# Editing an antibody Fv against an ASCH domain-containing protein

The target is an ASCH domain-containing protein: MAKIAFYRVSGSKKKDKLIEVDDKYIGLQNRREGALIVKFRGPEDDLMEIHDFFQALDDAESVPVDIDSTGPVEYYFRGISPLSDETDEGLPIKTFDVTLQLRRELL

The starting Fv, numbered sequentially along each chain: VH: QVQLQQSAAELARPGASVKMSCKASGYIFTDYDMHWVKQRPGQGLEWIGYIDPENGKTEYNQNFKDKTTLTADKSSSTAYMQLNSLTSEDSAVYYCARQGLRGKLTYWGQGTLVTVSA VL: DIVLTQSPASLAVSLGQRATISCRASESLDKVDYDYLNWFQQTPGQPPKLLIYGASRLYSGVPARFSGSGSGTDFSLNIHPMEEDDTAMYFCQQSSKRPLTFGGGTKLEIK

A model of the two together, with the target as the first chain:
Amino acid sequence: MAKIAFYRVSGSKKKDKLIEVDDKYIGLQNRREGALIVKFRGPEDDLMEIHDFFQALDDAESVPVDIDSTGPVEYYFRGISPLSDETDEGLPIKTFDVTLQLRRELL
Amino acid sequence: QVQLQQSAAELARPGASVKMSCKASGYIFTDYDMHWVKQRPGQGLEWIGYIDPENGKTEYNQNFKDKTTLTADKSSSTAYMQLNSLTSEDSAVYYCARQGLRGKLTYWGQGTLVTVSA
Amino acid sequence: DIVLTQSPASLAVSLGQRATISCRASESLDKVDYDYLNWFQQTPGQPPKLLIYGASRLYSGVPARFSGSGSGTDFSLNIHPMEEDDTAMYFCQQSSKRPLTFGGGTKLEIK
Repeated sequence: MAKIAFYRVSGSKKKDKLIEVDDKYIGLQNRREGALIVKFRGPEDDLMEIHDFFQALDDAESVPVDIDSTGPVEYYFRGISPLSDETDEGLPIKTFDVTLQLRRELL
Repeated sequence: QVQLQQSAAELARPGASVKMSCKASGYIFTDYDMHWVKQRPGQGLEWIGYIDPENGKTEYNQNFKDKTTLTADKSSSTAYMQLNSLTSEDSAVYYCARQGLRGKLTYWGQGTLVTVSA
Repeated sequence: DIVLTQSPASLAVSLGQRATISCRASESLDKVDYDYLNWFQQTPGQPPKLLIYGASRLYSGVPARFSGSGSGTDFSLNIHPMEEDDTAMYFCQQSSKRPLTFGGGTKLEIK
């Protein structure tokens, strides 16, 4: 099963420095020059856990990303959307977006 | 709301096979792996394996690899487990459980009791 | 395979007191400051119910009197104060490596 590992280098009060997310929680990735926009999708409880991980980040904070254990690539946090309600195949799901930036000079 | 409804208890004779089901509702069946767990009285819990319902990929605990077959039917949102060559050691409750984030086994079926008697 | 050793096998605790259950893993369950150790409660005739994940994180809807601690190979589940509804079997479970494995269980009851 493919996994995407998101790291953070800072934290307080026992914050996770890593969250591993199966690709089934990722509905869309959009990669344009220097940016990675990740749409997360899934049930509310799992999505809230993922959302809380990113919600704690500061703008431009380093977020190394490792896709399928190929090695981490450093990105910088740019933003997170609120949790939104959606319907998939007639079933309720939650979604949100995270924007990461590869090039530091674009921050 | 997520539910896993398992098939009724089975009574079988040694050497036979049984096939039990786990019907999922309240979520997209193909989006999450389905795990199976055995519980014998007095022996606790043993992980059997999982199936990815999207592509049918399985992984088995080595102890169950020759005993069990896991399958899934996308159209009915149902996972199946077949036990072959039954012995008294196969008498147990068998649970299906859906994997959540970080490998958590978050939602469980009510269990299917298998009784093997001569 | 990772072996999880629970102790004690059986425990009786007075209402309102503290129950402590231990789980020791045969190898570290840590990956980058996350411990892949979960705790389950099982009442008779029911499937296991997730209580704690990541060694110390309380699952949604679980009462705050449950807490988990430890890291690496040594973990504990605490119940304080002990209530009547807490009479059950308790299992630790690891998801660091396949095959997934469970501890042998601890029977907890009111003294």

Every structure and every effect on binding described here comes from computational prediction of the complex, not from measurement.

## Step 1: VH G100R/L101R and VL V32W

VH G100 grazes target Y25 and D46, while VH L101 rests against target V21, Y25, D46, E49 and I50. VL V32 contacts target Y7 and L18. Would this variant outcompete the starting design, the first incumbent?

Result: No, it is predicted to lose badly. No reliable binding pose emerges. The larger side chains may crowd the interface, but their effects cannot be separated here.

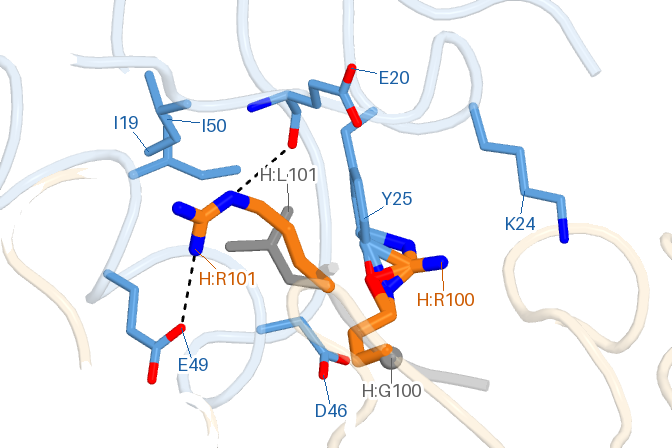
VH G100R/L101R near target Y25, D46 and E49, with old side chains gray, new ones orange and target residues blue. These views use one predicted model apiece and draw its polar contacts as dashes; some don't hold up in repeat predictions, and the text doesn't count them.

## Step 2: VH L101F

In CDR-H3, VH L101 lies against the target's helices, and its backbone hydrogen-bonds to target Y25 and D46. Is the phenylalanine version a better binder than the incumbent?

Result: No, they are predicted to be on par, so leucine stays. The ring keeps these contacts and reaches target I19, and VH D31 gains a backbone hydrogen bond to target K24. The site seems to accommodate phenylalanine without rewarding it.

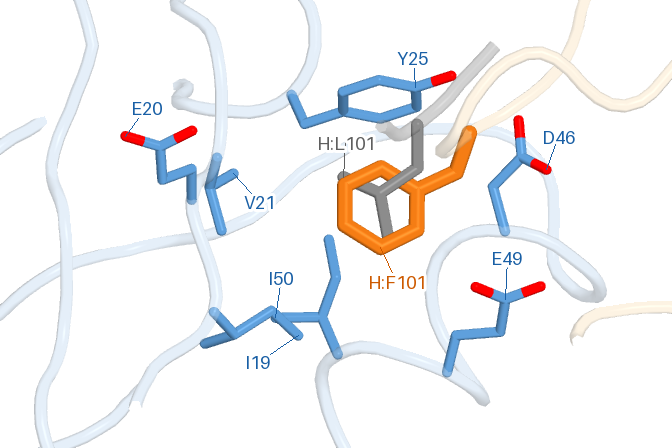
VH L101F among target I19, V21, Y25, D46 and I50.

## Step 3: VH G100Y

VH G100, which has no side chain, only brushes target Y25 and D46. Is the tyrosine variant a stronger or weaker binder than the incumbent?

Result: Much weaker, by prediction, with no dependable pose. Glycine probably allows a close approach or a loop shape that tyrosine prevents. Light contact need not mean spare room.

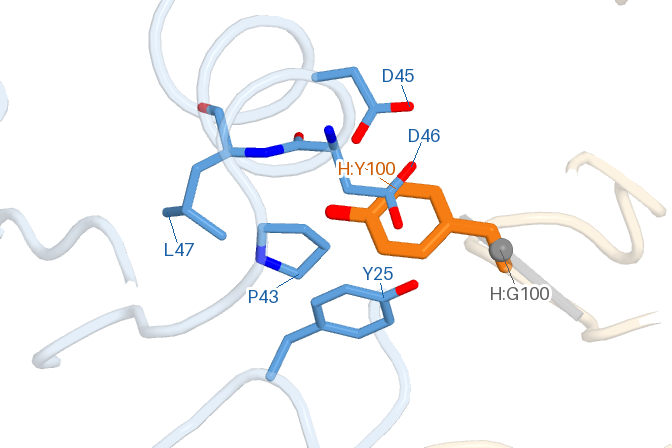
VH G100Y laid onto the earlier design's pose, near target Y25, P43 and D46.

## Step 4: VH D52F

VH D52 in CDR-H2 forms a salt bridge with target K24. Would the phenylalanine variant outcompete the incumbent?

Result: No, it is expected to lose by a wide margin, and its placement on the target is uncertain. A neutral ring cannot replace a carboxylate as lysine's charge partner, which suggests that this salt bridge is an anchor.

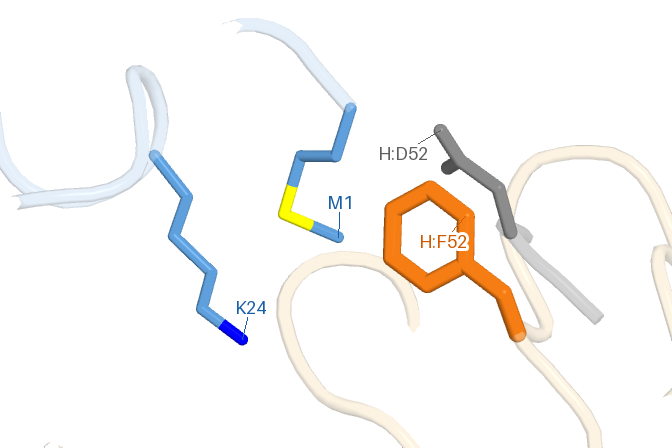
VH D52F with target M1 and K24.

## Step 5: VH E54K

VH E54, also in CDR-H2, makes only glancing contact with target K24. Does reversing its charge give a better binder than the incumbent?

Result: Yes, it is predicted to bind better and becomes the incumbent. VH K54 has no lasting target contact, so contacts do not explain the gain. A more positive binder may simply suit this acid-rich target.

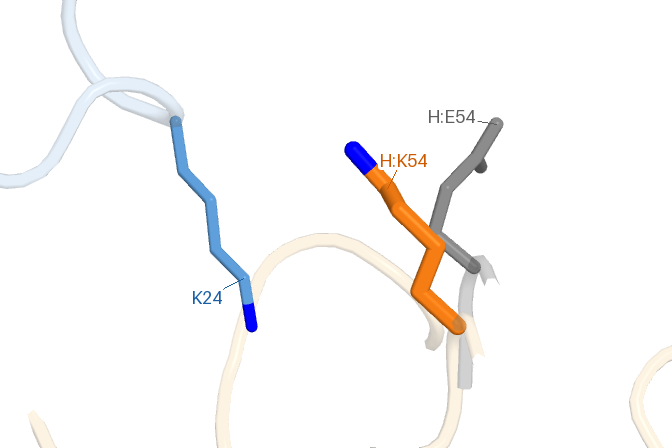
VH E54K with target K24.

## Step 6: VH G26L/Y32F/L101W

VH G26 skims target L91, VH Y32 leans on target Y25 and P43, and VH L101 contacts target Y25, D46, E49 and I50. Is this variant stronger or weaker than the incumbent?

Result: Weaker, as modelled, so it is dropped. VH L26 and F32 touch what their predecessors did. VH W101 adds target I19, E20 and V21 and hydrogen-bonds to E49, while VH R102 loses its contact with target I19 and its salt bridge to E49. Tryptophan may gain ground at its neighbour's expense, though it is not tested alone.

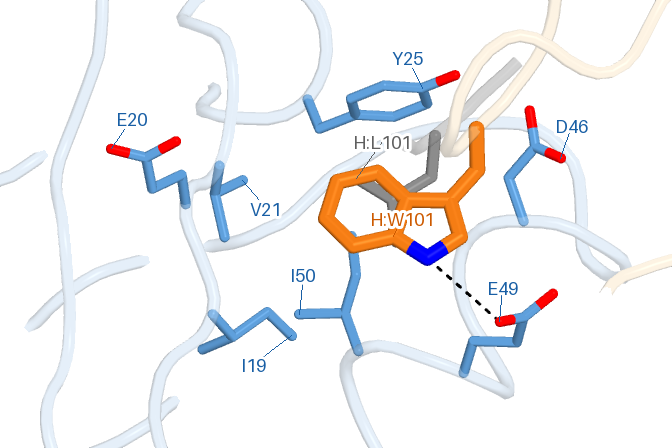
VH L101W among target I19, E20, Y25 and E49.

## Step 7: VH Y32F/K104R and VL Y34R

VH Y32 contacts target Y25 and P43, VH K104 forms salt bridges with target D46 and E49, and VL Y34 lies against target D16. Would this variant outcompete the incumbent?

Result: No, it is predicted to fall far behind, without a trustworthy pose. Arginine suits these acidic residues in charge but may not fit in shape. No single edit can be blamed.

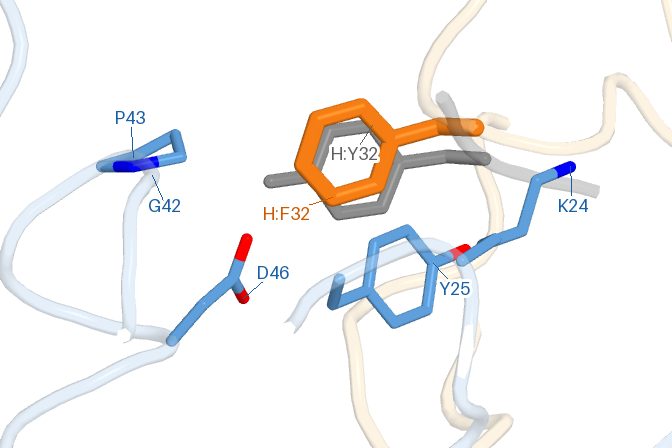
VH Y32F near target Y25, P43 and D46.

## Step 8: VL Y59F

VL Y59 in CDR-L2 hydrogen-bonds to target D45. Is the version without its hydroxyl a better binder than the incumbent?

Result: No, their computed binding is about equal, and tyrosine stays. VL F59 loses the bond and hardly reaches target D45. Water may replace the hydroxyl as a partner at little cost.

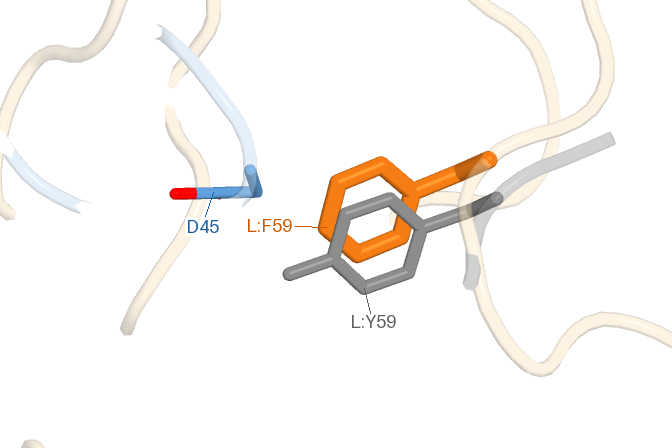
VL Y59F with target D45.

## Step 9: VH I28R/R102Y/Y107I

VH I28 contacts target D88, and VH Y107 grazes target D45. VH R102 forms salt bridges with target D16 and E49, hydrogen-bonds to the L18 backbone and rests on I19. Is this variant stronger or weaker than the incumbent?

Result: Far weaker in the prediction, which finds no convincing pose. Losing the charge pairs of VH R102 is a plausible cause, although the other edits may contribute.

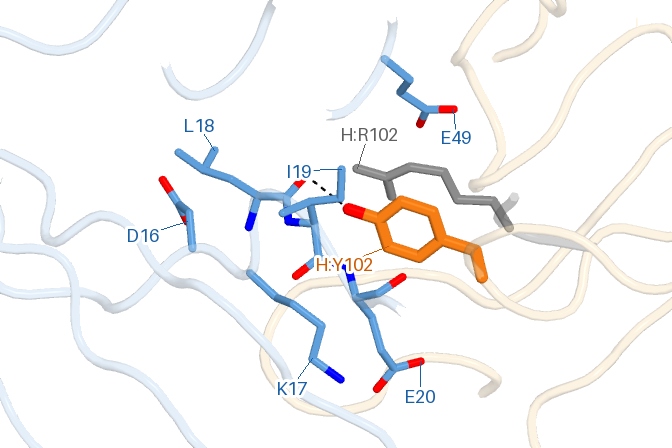
VH R102Y near target D16, L18, I19 and E49.

## Step 10: VH G100P

VH G100 sits lightly against target Y25 and D46. Would a variant with compact, rigid proline outcompete the incumbent?

Result: No, it is expected to lose heavily and cannot be placed reliably. Proline adds bulk, restricts the backbone and removes its amide hydrogen. As with tyrosine, the loop may miss glycine's small size or conformational freedom.

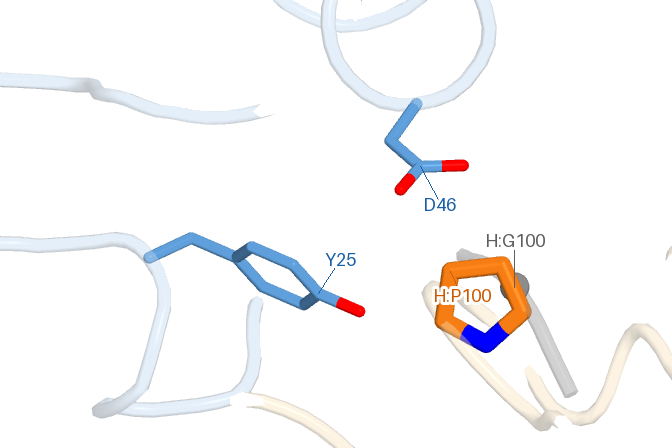
VH G100P with target Y25 and D46.

## Step 11: VH D31Y/Y32I/N55L

VH D31 forms a salt bridge with target R41, VH Y32 contacts target Y25 and P43, and VH N55 has no regular partner on the target. Is this version a better binder than the incumbent?

Result: No, they are predicted to be level, and the incumbent stays. VH Y31 hydrogen-bonds to target R41, D88 and, through its backbone, K24, and touches G42. VH I32 keeps only target P43, VH L55 stays unengaged, and VH I28 gains target L91. However, VH L101 loses target Y25, and VH K104 loses its bridge to target D46. Gains and losses seem to cancel.

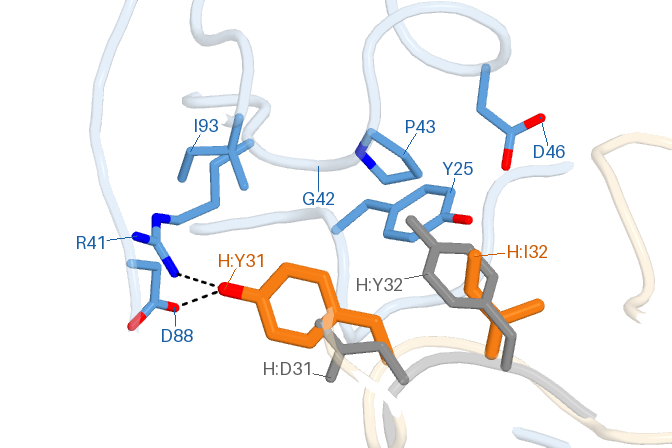
VH D31Y/Y32I near target Y25, R41, P43 and D88.

## Step 12: VH T106S

VH T106 in CDR-H3 just reaches target D45. Is the serine variant stronger or weaker than the incumbent?

Result: Neither, as modelled, so threonine stays. Serine makes the same faint contact, suggesting that the methyl group matters little. Elsewhere, VL D33 stops packing against target K17, at no evident cost.

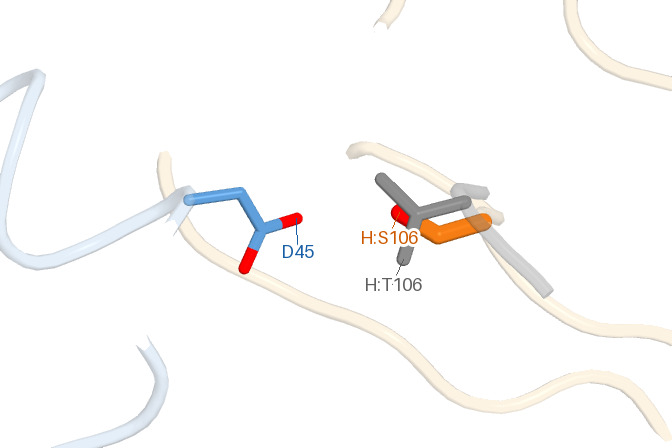
VH T106S with target D45.

## Step 13: VL D33G

In the incumbent, VL D33 of CDR-L1 lies against target K17. Would the glycine variant outcompete it?

Result: Yes, it is predicted to win and becomes the incumbent. VL G33 only brushes target K15 and D16, so direct contacts do not account for the gain. Glycine may let the loop settle, or help by removing a negative charge near target D16.

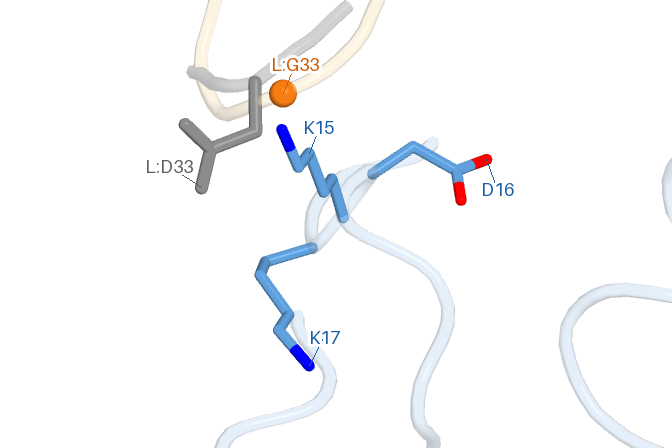
VL D33G with target K15, D16 and K17.

## Step 14: VH Y32D/L101Y and VL G33D

VH Y32 contacts target Y25 and P43, and VH L101 contacts target Y25, D46, E49 and I50. VL G33, which here reverts to aspartate, skims target K15 and D16. Is this version a better binder than the incumbent?

Result: No, it is predicted to be far poorer. VH D32 forms a salt bridge with target K24, as does VH R98 with target D46. VH Y101 adds target I19 and E20, hydrogen-bonding to the latter's backbone, while VL D33 grazes target D16 and K17. Meanwhile, VH R102 loses target I19, and VL V32 loses its packing and backbone hydrogen bond with target K17. Undoing step 13 probably contributes, but the VH edits may too.

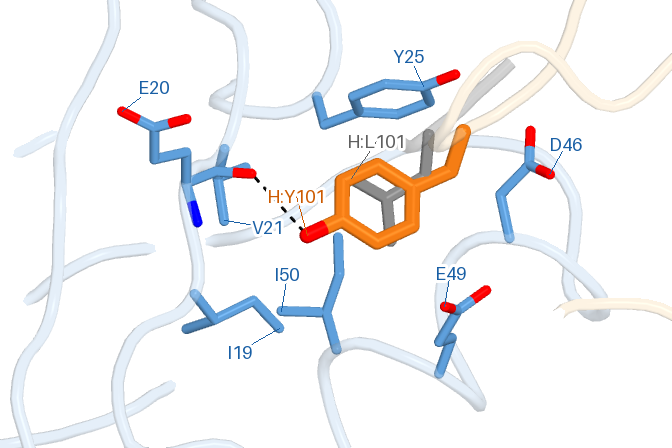
VH L101Y among target I19, E20, Y25 and D46.

## Step 15: VH Y32N/L101F and VL V32Y

VH Y32 rests on target Y25 and P43, and VH L101 on target Y25, D46, E49 and I50. VL V32 contacts target K17 and L18, with a backbone-to-backbone hydrogen bond to K17. Is this variant stronger or weaker than the incumbent?

Result: Stronger, by prediction, and all three edits carry forward. VH N32 hydrogen-bonds to target D46, VH F101 adds target I19 and V21, and VL Y32 adds target Y7 while keeping valine's contacts. VH I28 trades target E89 for L91, VH R102 loses target I19, and VL R57 loses its bridge to target E49.

Broader packing and the new hydrogen bond may outweigh these losses. VH L101F alone is neutral in step 2, which points to the other edits or to the combination.

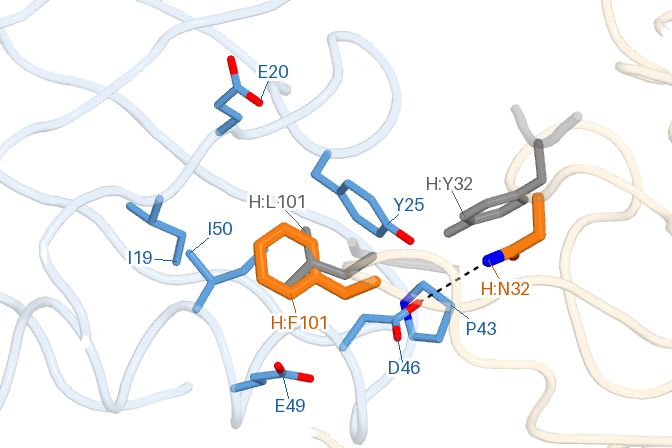
VH Y32N/L101F near target I19, Y25, P43 and D46.

## Step 16: VH I28D/P53W and VL R57Y

VH I28 lies against target D88 and L91, VH P53 grazes target K24, and VL R57 forms a salt bridge with target D16. Would this variant outcompete the incumbent?

Result: No, it is expected to lose. VH D28 scarcely meets target L91, VH W53 and VL Y57 hold no stable contact, and VL Y32 stops packing against target K17. The lost bridge and an acid placed near target D88 are both plausible costs, though neither is isolated.

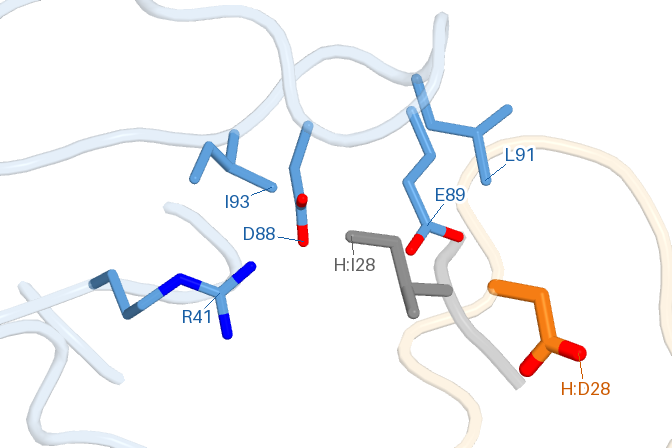
VH I28D near target D88, E89 and L91.

## Step 17: VH G100R

VH G100 still makes only slight contact with target Y25 and D46. Does arginine, this time as the sole edit, give a better binder than the incumbent?

Result: No, the prediction is a much poorer binder with no reliable pose. Despite possible attraction to target D46, arginine fares like tyrosine and proline, suggesting that space or backbone geometry matters more than charge here.

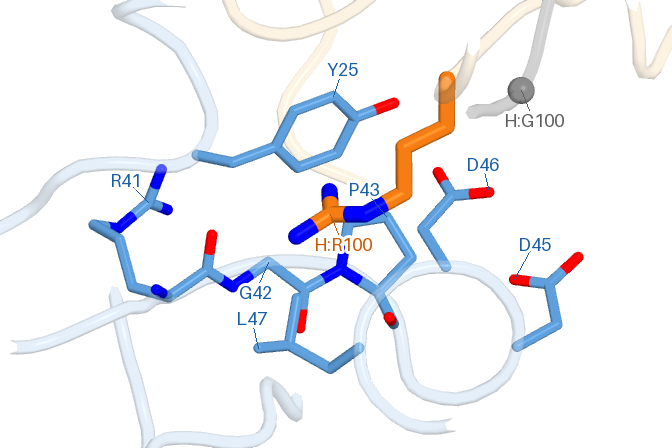
VH G100R laid onto the earlier design's pose, near target Y25, D45 and D46.

## Step 18: VL D35T

VL D35 in CDR-L1 forms a salt bridge with target K15. Is the threonine variant stronger or weaker than the incumbent?

Result: Weaker, as computed, so aspartate stays. VL T35 has no persistent target contact, and VH R102 also loses its bridge to target D16. Pairing with target K15 may help align that loop for the neighbouring salt bridge.

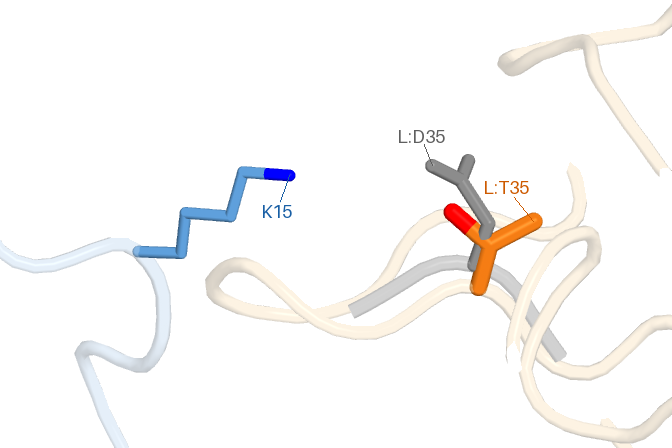
VL D35T with target K15.

## The final design

The best design is the one from step 15, carrying VH Y32N/E54K/L101F and VL V32Y/D33G. It is predicted to bind far better than the starting Fv, and its interface is modelled with confidence.

Its sequence: VH: QVQLQQSAAELARPGASVKMSCKASGYIFTDNDMHWVKQRPGQGLEWIGYIDPKNGKTEYNQNFKDKTTLTADKSSSTAYMQLNSLTSEDSAVYYCARQGFRGKLTYWGQGTLVTVSA VL: DIVLTQSPASLAVSLGQRATISCRASESLDKYGYDYLNWFQQTPGQPPKLLIYGASRLYSGVPARFSGSGSGTDFSLNIHPMEEDDTAMYFCQQSSKRPLTFGGGTKLEIK

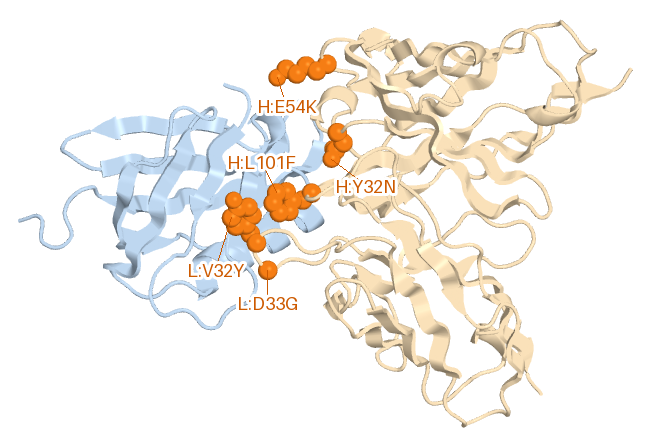
The whole final complex, with the target pale blue, the binder pale orange and side chains that differ from the start as orange spheres.

## What this target wants from a binder

The predictions favor a CDR-H3 with glycine at VH 100 and leucine or phenylalanine at VH 101, which packs against target Y25, D46, E49 and I50 while its backbone hydrogen-bonds to Y25 and D46. Tyrosine, proline and arginine at VH 100 are each strongly disfavored. Arginine, tryptophan and tyrosine at VH 101 appear only in losing combinations, so the case against them is less certain.

Around this center, the predictions favor complementary charges. Aspartates at VH 52 and VL 35 pair with target K24 and K15, respectively, and single edits support keeping both. VH D33 also pairs with target K24 but is untested. Basic side chains at VH 102 and VL 57 meet target D16, and VH K104 meets target D46 and E49. Combinations that replace any of these three lose.

The favored design also has lysine at VH 54 and glycine at VL 33, each a predicted gain alone, plus polar asparagine at VH 32 and aromatic tyrosine at VL 32, supported only in combination. The hydroxyl of VL Y59 and the methyl of VH T106 look dispensable. Overall, the predictions argue against enlarging VH 100, removing the anchoring aspartates, or assuming that extra contacts help when neighbouring residues lose theirs.